The starting design was a 67-residue minibinder that sat with two helices against the bacterial large ribosomal subunit protein uL22. Every effect on binding described here, like every structure, was computed rather than measured.

Target sequence: MEALARAKNVKISSQKAKLVMDLIRGRNYGEAREILRYTNKRAAGLVFKVLESARANAEQLAEQDNVLVDVDELWVKECFADTGTTKHRRRVRPAPMGRAYRERRHYSHLTVVVSSEKPGNGAGKKESSTETEQ

Starting binder: GEYDEYMEEHQREVRRFDIAFLTRQIRRAIRFLRNVIRNPGPDAPAEIRRLLRILRRSIRDLRRVLA

Structure prediction before any mutation:
Amino acid sequence: MEALARAKNVKISSQKAKLVMDLIRGRNYGEAREILRYTNKRAAGLVFKVLESARANAEQLAEQDNVLVDVDELWVKECFADTGTTKHRRRVRPAPMGRAYRERRHYSHLTVVVSSEKPGNGAGKKESSTETEQ
Amino acid sequence: GEYDEYMEEHQREVRRFDIAFLTRQIRRAIRFLRNVIRNPGPDAPAEIRRLLRILRRSIRDLRRVLA
């Protein structure tokens, strides 16, 4: 069983989010939560919320099959941060460099995937994709 | 200092998530147990044992968070 959650347009650079996500990728859900609990980075709080949403989606999917998911069996299968595609970032429309460049706001899309199955089997058709608002 | 205030707020938020999750997990485990006892299948003994393990763990963890 596999479930994902995504937070779009989070105000954090993808590089900063990636560093935190690298700490939890491949780890058991409980370990990932402990790592995020004690990581003194703003990105850790943002990733924590997405991880919790992914776990909640897994619980919802399992309940549709009349099964109580054991969160000790969940692990972070994949997590990544994509750079947001804002027009300010992708446009070559010139703004005066010194004045407009302060719009260097980094936005990212954060995705976390949790699974209860061992790697290499069970490509699930039963995944639940739920976007979480801020 | 200010860094202490940030970590306190983060820990407070994590605690709120834990309480909500553990409370829901306890309710779900009890519901699943009731259903298995009411309509036992061939794997009922093993399923009951599994659900009790989850329930006991969730209660223990909730008590720890509330302490």
């Amino acid at each position: 069983m596999e479930a994902l959650a995504r937070a779009k347009n989070v105000k954090i650079s993808s590089q900063k989010a990636k560093l935190v996500m690298d700490l939890i990728r491949g780890r058991n859900y409980g370990e990932a939560r402990e790592i995020l609990r004690y990581t003194n980075k703003r990105a850790a709080g943002l990733v924590f919320k997405v991880l919790e949403s992914a776990r909640a989606n897994a619980e919802q999917l399992a309940e549709q099959d009349n099964v109580l998911v054991d969160v000790d069996e969940l692990w972070v299968k994949e997590c990544f941060a994509d750079t947001g595609t804002t027009k300010h970032r992708r446009r070559v429309r010139p703004a005066p460099m010194g004045r407009a460049y302060r719009e260097r706001r980094h936005y990212s899309h954060l995705t976390v995937v949790v699974s209860s199955e061992k790697p290499g089997n069970g490509a699930g058709k039963k995944e639940s994709s739920t976007e979480t608002e801020q | 200092g200010e860094y202490d205030e940030y970590m306190e707020e983060h820990q407070r938020e994590v605690r709120r998530f834990d309480i909500a999750f553990l409370t829901r997990q306890i309710r779900r485990a009890i519901r699943f147990l009731r259903n298995v006892i009411r309509n036992p299948g061939p794997d009922a003994p093993a399923e009951i044992r599994r659900l009790l393990r989850i329930l006991r763990r969730s209660i223990r963890d909730l008590r720890r968070v509330l302490a």

The binder's first helix ran from the target's N40, past R37 and F48, to a loop bearing L68. Its second helix met the same loop and reached the target's acidic D70 and D72. Each variant was made from the best design so far, the baseline, and compared with it.

The first variant, V36R/R57K, ranked better and became the baseline. On the first helix, V36 had made no steady contact, whereas the longer arginine hydrogen-bonded to the backbone of target N66. On the second, lysine kept the salt bridge to target D72 but lost the one to D70. Neither swap was tested alone.

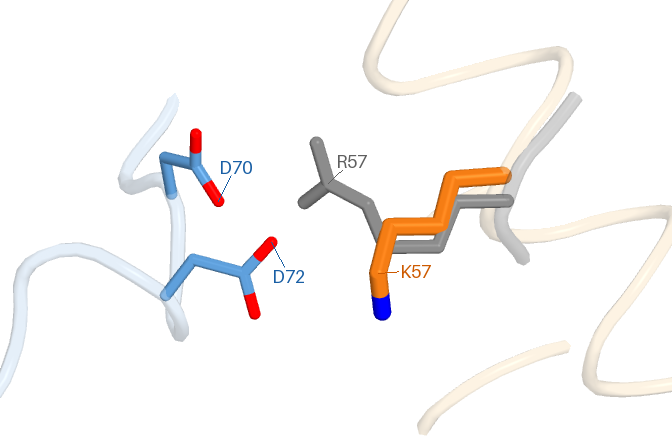
R57K beside target D70 and D72, with the old side chain in gray, the new one in orange and target residues in blue. In every panel, a dashed line is a polar contact in that particular model; only those that persist from model to model count as bonds in the text.

F17Y/F21M, midway along the first helix, came out ahead in the prediction and was carried forward. Tyrosine packed against target F48 and E52 as phenylalanine had. Methionine stayed on target R55 but gave up E59 and V71, and the binder's Q25 now lay against that valine. These contacts offered no obvious reason for the gain.

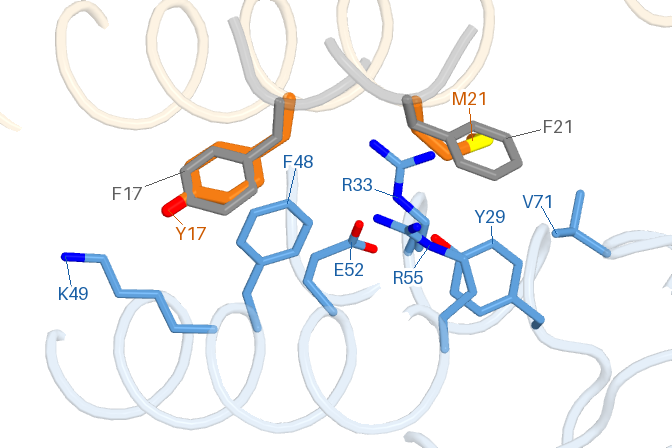
F17Y and F21M among target residues including F48, E52, R55 and V71.

A29Q/R53N ranked far worse. The first helix's A29 had only grazed target L68, and glutamine now pressed against it, while binder position 53 made no lasting contact either way. A larger, polar group may have fitted poorly beside that leucine, though both swaps also brought in residues less inclined to form a helix.

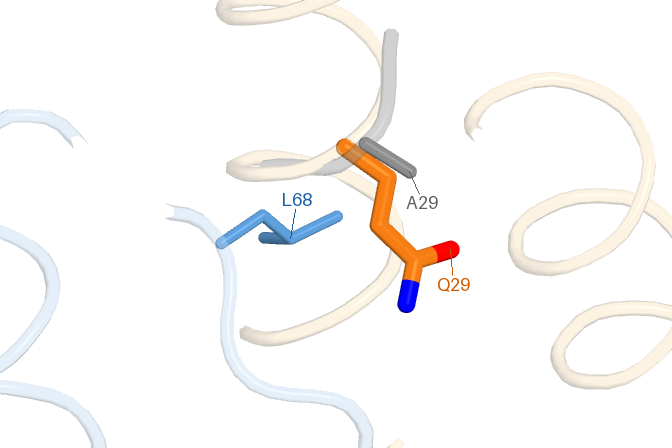
A29Q next to target L68.

L51M/K57E, on the second helix, was computed to be unfavorable. Methionine rested on target L68 just as leucine had. Glutamate, however, replaced a salt bridge to target D72 with a negative charge near both D70 and D72, making repulsion the likelier explanation.

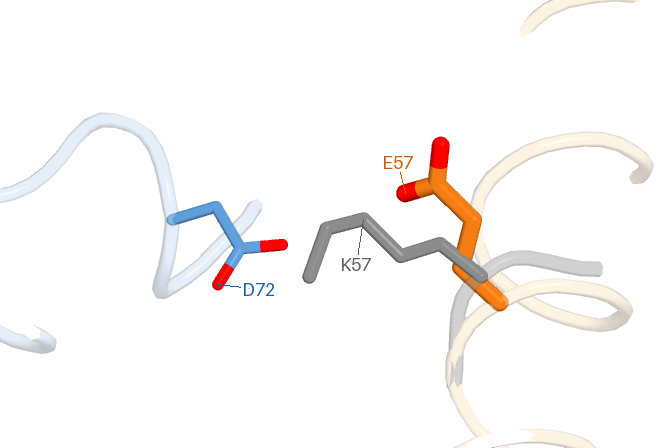
K57E beside target D72.

The single swap F32I came out behind in the prediction. The phenylalanine, late in the first helix, had covered target N66, V67 and L68. Isoleucine no longer reached N66, and the binder's R28 also slipped off target L68. A broad ring apparently suited this loop better than a short, branched side chain.

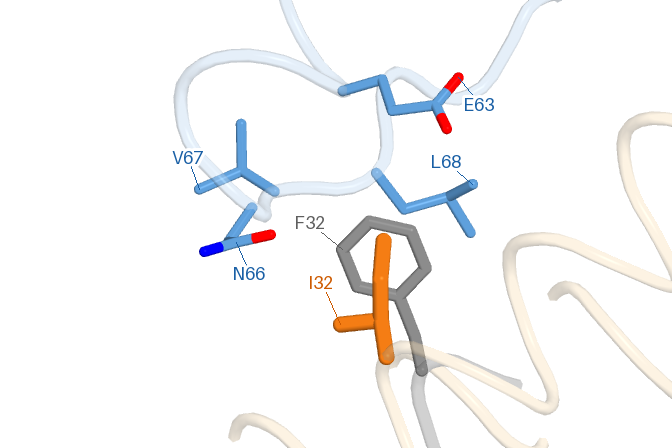
F32I with target E63, N66, V67 and L68.

D61R was predicted to stabilize the complex, and it joined the baseline. The aspartate, late in the second helix, had faced the like charge of target D72, and arginine turned that encounter into a salt bridge. Nearby, the binder's K57 picked up a bridge to target D70. Trading repulsion for attraction probably accounted for the improvement.

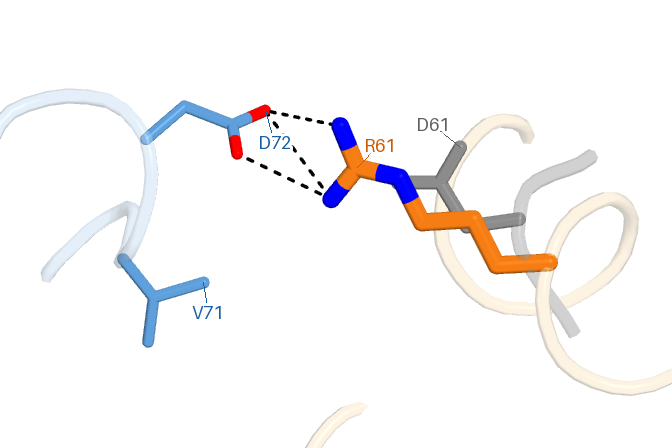
D61R near target V71 and D72.

For M7Q/R36Y, the predicted effect was harmful. Early in the first helix, methionine had packed against target Y38 and N40, whereas the more polar glutamine only brushed R37 and N40. At the helix's other end, tyrosine lost arginine's hydrogen bond to the backbone of target N66. Either loss could have mattered.

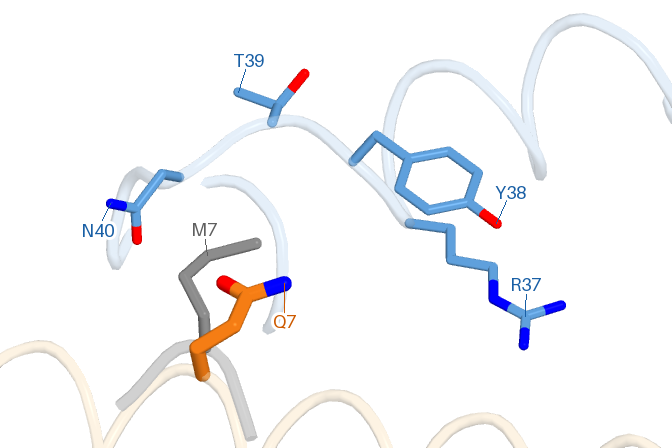
M7Q alongside target R37, Y38, T39 and N40.

E2P/D4Y/N35Q/A67Q ranked better, and all four swaps were kept. None of these positions had held the target steadily before, and afterward only Q35 came within grazing distance, at target N66. The contacts did not explain the result.

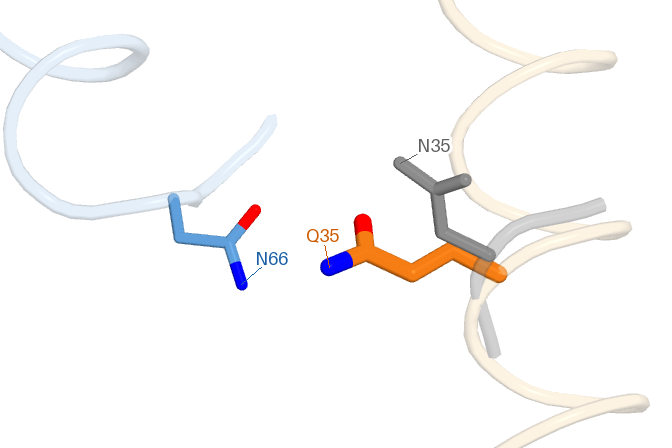
N35Q near target N66.

R61L was predicted to destabilize the complex. Leucine gave up the salt bridge to target D72 and formed no steady contact of its own. Since arginine had now outranked both an acidic and a neutral residue here, its positive charge seemed useful beyond simply removing a repulsion.

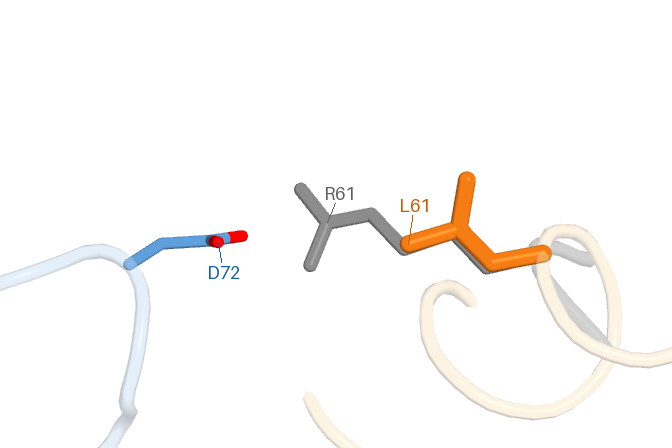
R61L with target D72.

Y17M/I54V came out far behind in the prediction. Methionine still lay against target F48 and E52, and valine, on the second helix, still met target L68 and D70. Losing an aromatic ring and shortening a hydrophobic side chain may have loosened the fit, but the unchanged partners left so large a drop unexplained.

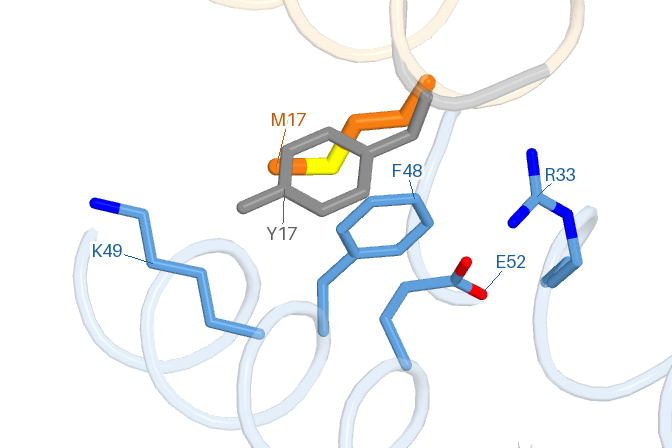
Y17M among target R33, F48, K49 and E52.

Y6Q/H10E/Q11W/R61Y was computed to be strongly unfavorable. The binder's Y6 had engaged target K41 and R42, its H10 had hydrogen-bonded to the backbone of target L36 and leaned on R37, and its Q11 had made glancing contact. None of their replacements held the target steadily. Tyrosine at 61 also forfeited the bridge to target D72, so both helices lost contacts and no single swap could be blamed.

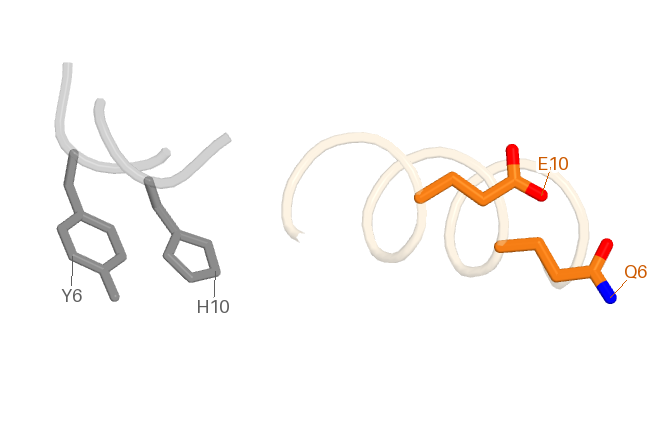
Y6Q and H10E, with the old binder laid onto the new pose and no target residue close enough to draw.

Y3H/M7L/Y17N/F32E ranked far below the baseline. The binder's Y3 and M7 had gathered around target N40, its Y17 had lain on target F48 and E52, and its F32 had covered the target's L68 loop. The variant could not be placed reliably, so its contacts were unknown. Replacing so much hydrophobic surface at once plausibly left too little to seat the first helix.

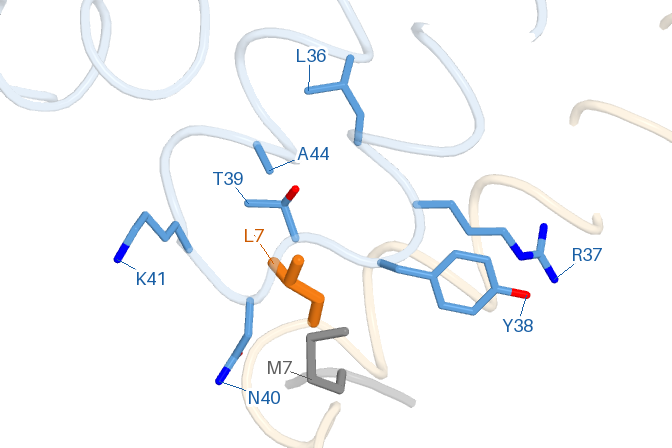
M7L, with the variant laid onto the earlier design's pose, near target residues including Y38, T39 and N40.

E13R/I54K was predicted to be very harmful. Glutamate had formed a salt bridge with target K49, which arginine could not replace. Lysine merely skimmed the target's L68 and D70, where isoleucine had packed, and the binder's neighboring R50 and K57 lost their bridges to target E73 and D70, respectively. Both the charge reversal and the loss of a hydrophobic side chain may have contributed.

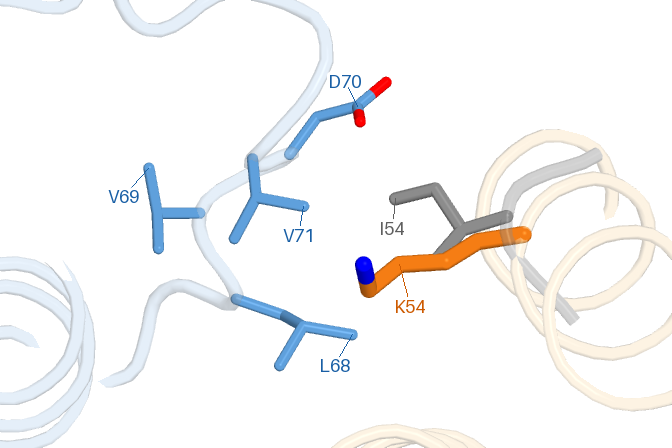
I54K beside target L68, V69, D70 and V71.

Y6H/R24G/Q25I/L33I was computed to be favorable and became the baseline. Histidine let go of target K41 and R42, and binder position 33 remained without steady contact. Glycine gave up a salt bridge to target E59 but also removed a positive charge from beside target R55. Isoleucine at 25 met target V71 as glutamine had, now pairing two hydrophobic side chains. That match and the relieved repulsion may have outweighed the losses, though neither was isolated.

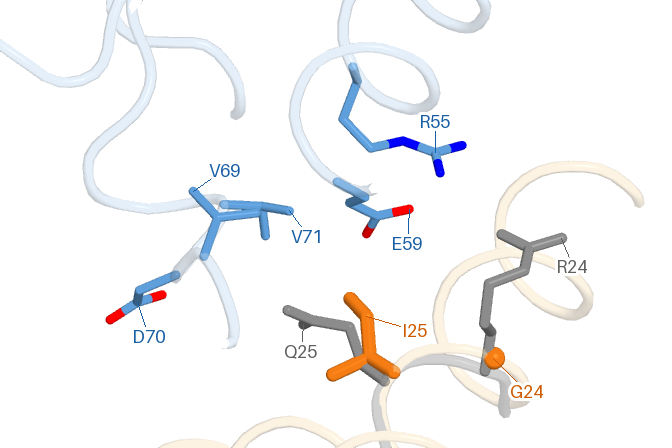
R24G and Q25I with target residues including R55, E59 and V71.

Q11N/Y17L/D18W/I54Y ranked worse. Asparagine lost the packing against target Y38, and leucine kept target F48 but not E52. Tryptophan lay against target R33, at the price of aspartate's salt bridges to R33 and R37. Tyrosine at 54 kept isoleucine's partners and added a hydrogen bond to the backbone of target V71, apparently too little to compensate.

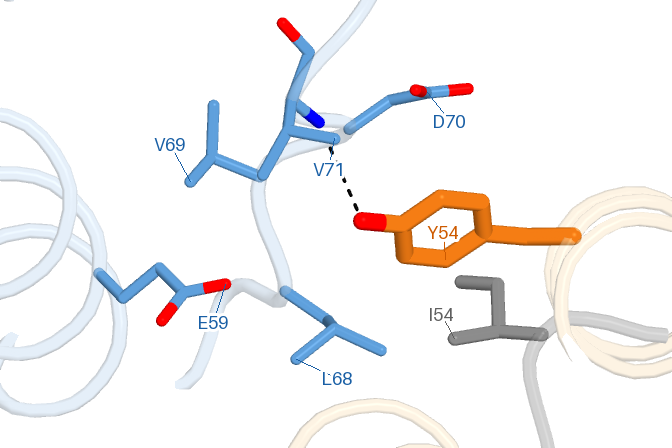
I54Y near target E59, L68, V69, D70 and V71.

H10W was predicted to be harmless but no real gain, so histidine stayed. Histidine had hydrogen-bonded to the backbone of target L36 and rested on R37. Tryptophan bonded instead to the backbone of target R37 and stretched to G45 and F48. The site seemed to accept either ring, perhaps because both can donate a hydrogen bond.

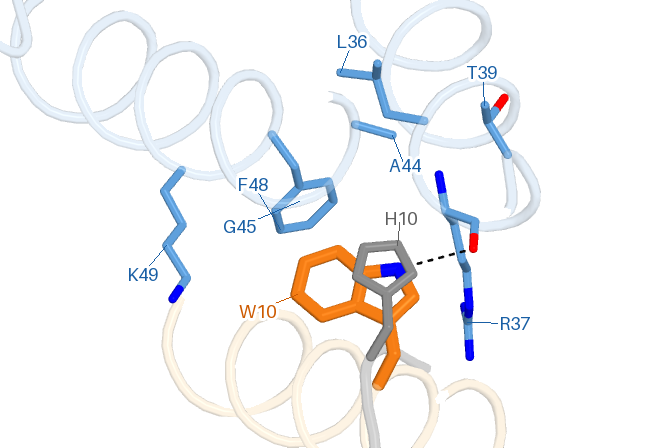
H10W among target residues including L36, R37, G45 and F48.

F32Y/L51I came out about level in the prediction and was not adopted. Tyrosine covered target N66, V67 and L68 as phenylalanine had, and isoleucine took over leucine's place against target L68. Preserving both the ring and its hydrophobic neighbor was consistent with so little change.

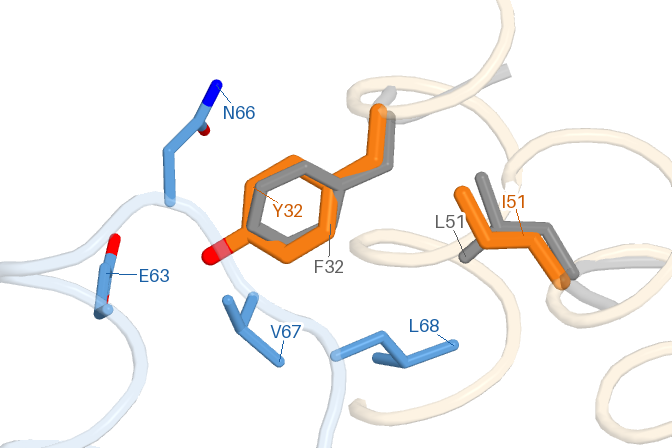
F32Y and L51I with target E63, N66, V67 and L68.

The best design overall therefore carried E2P/D4Y/Y6H/F17Y/F21M/R24G/Q25I/L33I/N35Q/V36R/R57K/D61R/A67Q. It ranked far better than the start, and its interface was predicted with confidence.

Final binder: GPYYEHMEEHQREVRRYDIAMLTGIIRRAIRFIRQRIRNPGPDAPAEIRRLLRILRKSIRRLRRVLQ

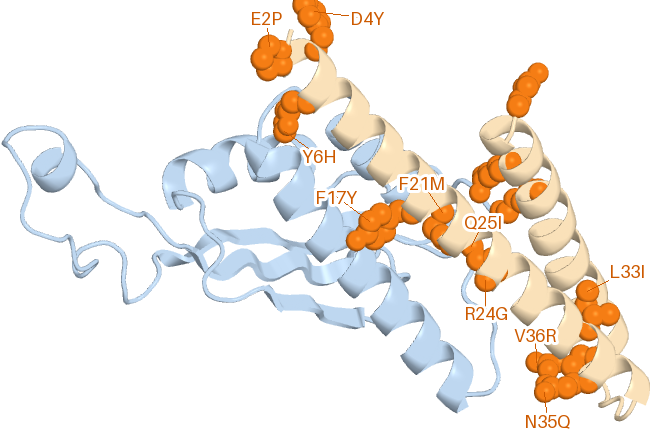
The whole final complex, with the target in pale blue, the binder in pale orange and side chains that differ from the start as orange spheres.

The predictions favored a binder that covered the target's exposed hydrophobic residues and answered the charges around them. Around target L68 and V71, that meant an aromatic ring at binder position 32 and aliphatic side chains at 25, 51 and 54. Target F48 was covered by the binder's V14 and Y17, with a hydrogen-bonding ring nearby at 10. The binder's Y3 and M7 held target N40, and its R36 reached the backbone of target N66.

The clearest charge preference was for arginine at binder position 61, facing target D72, with the binder's R50 and K57 on the same acidic stretch. The first helix offered E13 to target K49, D18 to target R33 and R37, and R28 and R31 to target E59 and E63.

Single swaps argued against aspartate or leucine at binder position 61 and isoleucine at 32. Less certainly, since the swaps came in groups, the predictions also disfavored reversing the charge at 13 or 57, removing the acid at 18 or the ring at 17, enlarging A29, and replacing M7 or I54.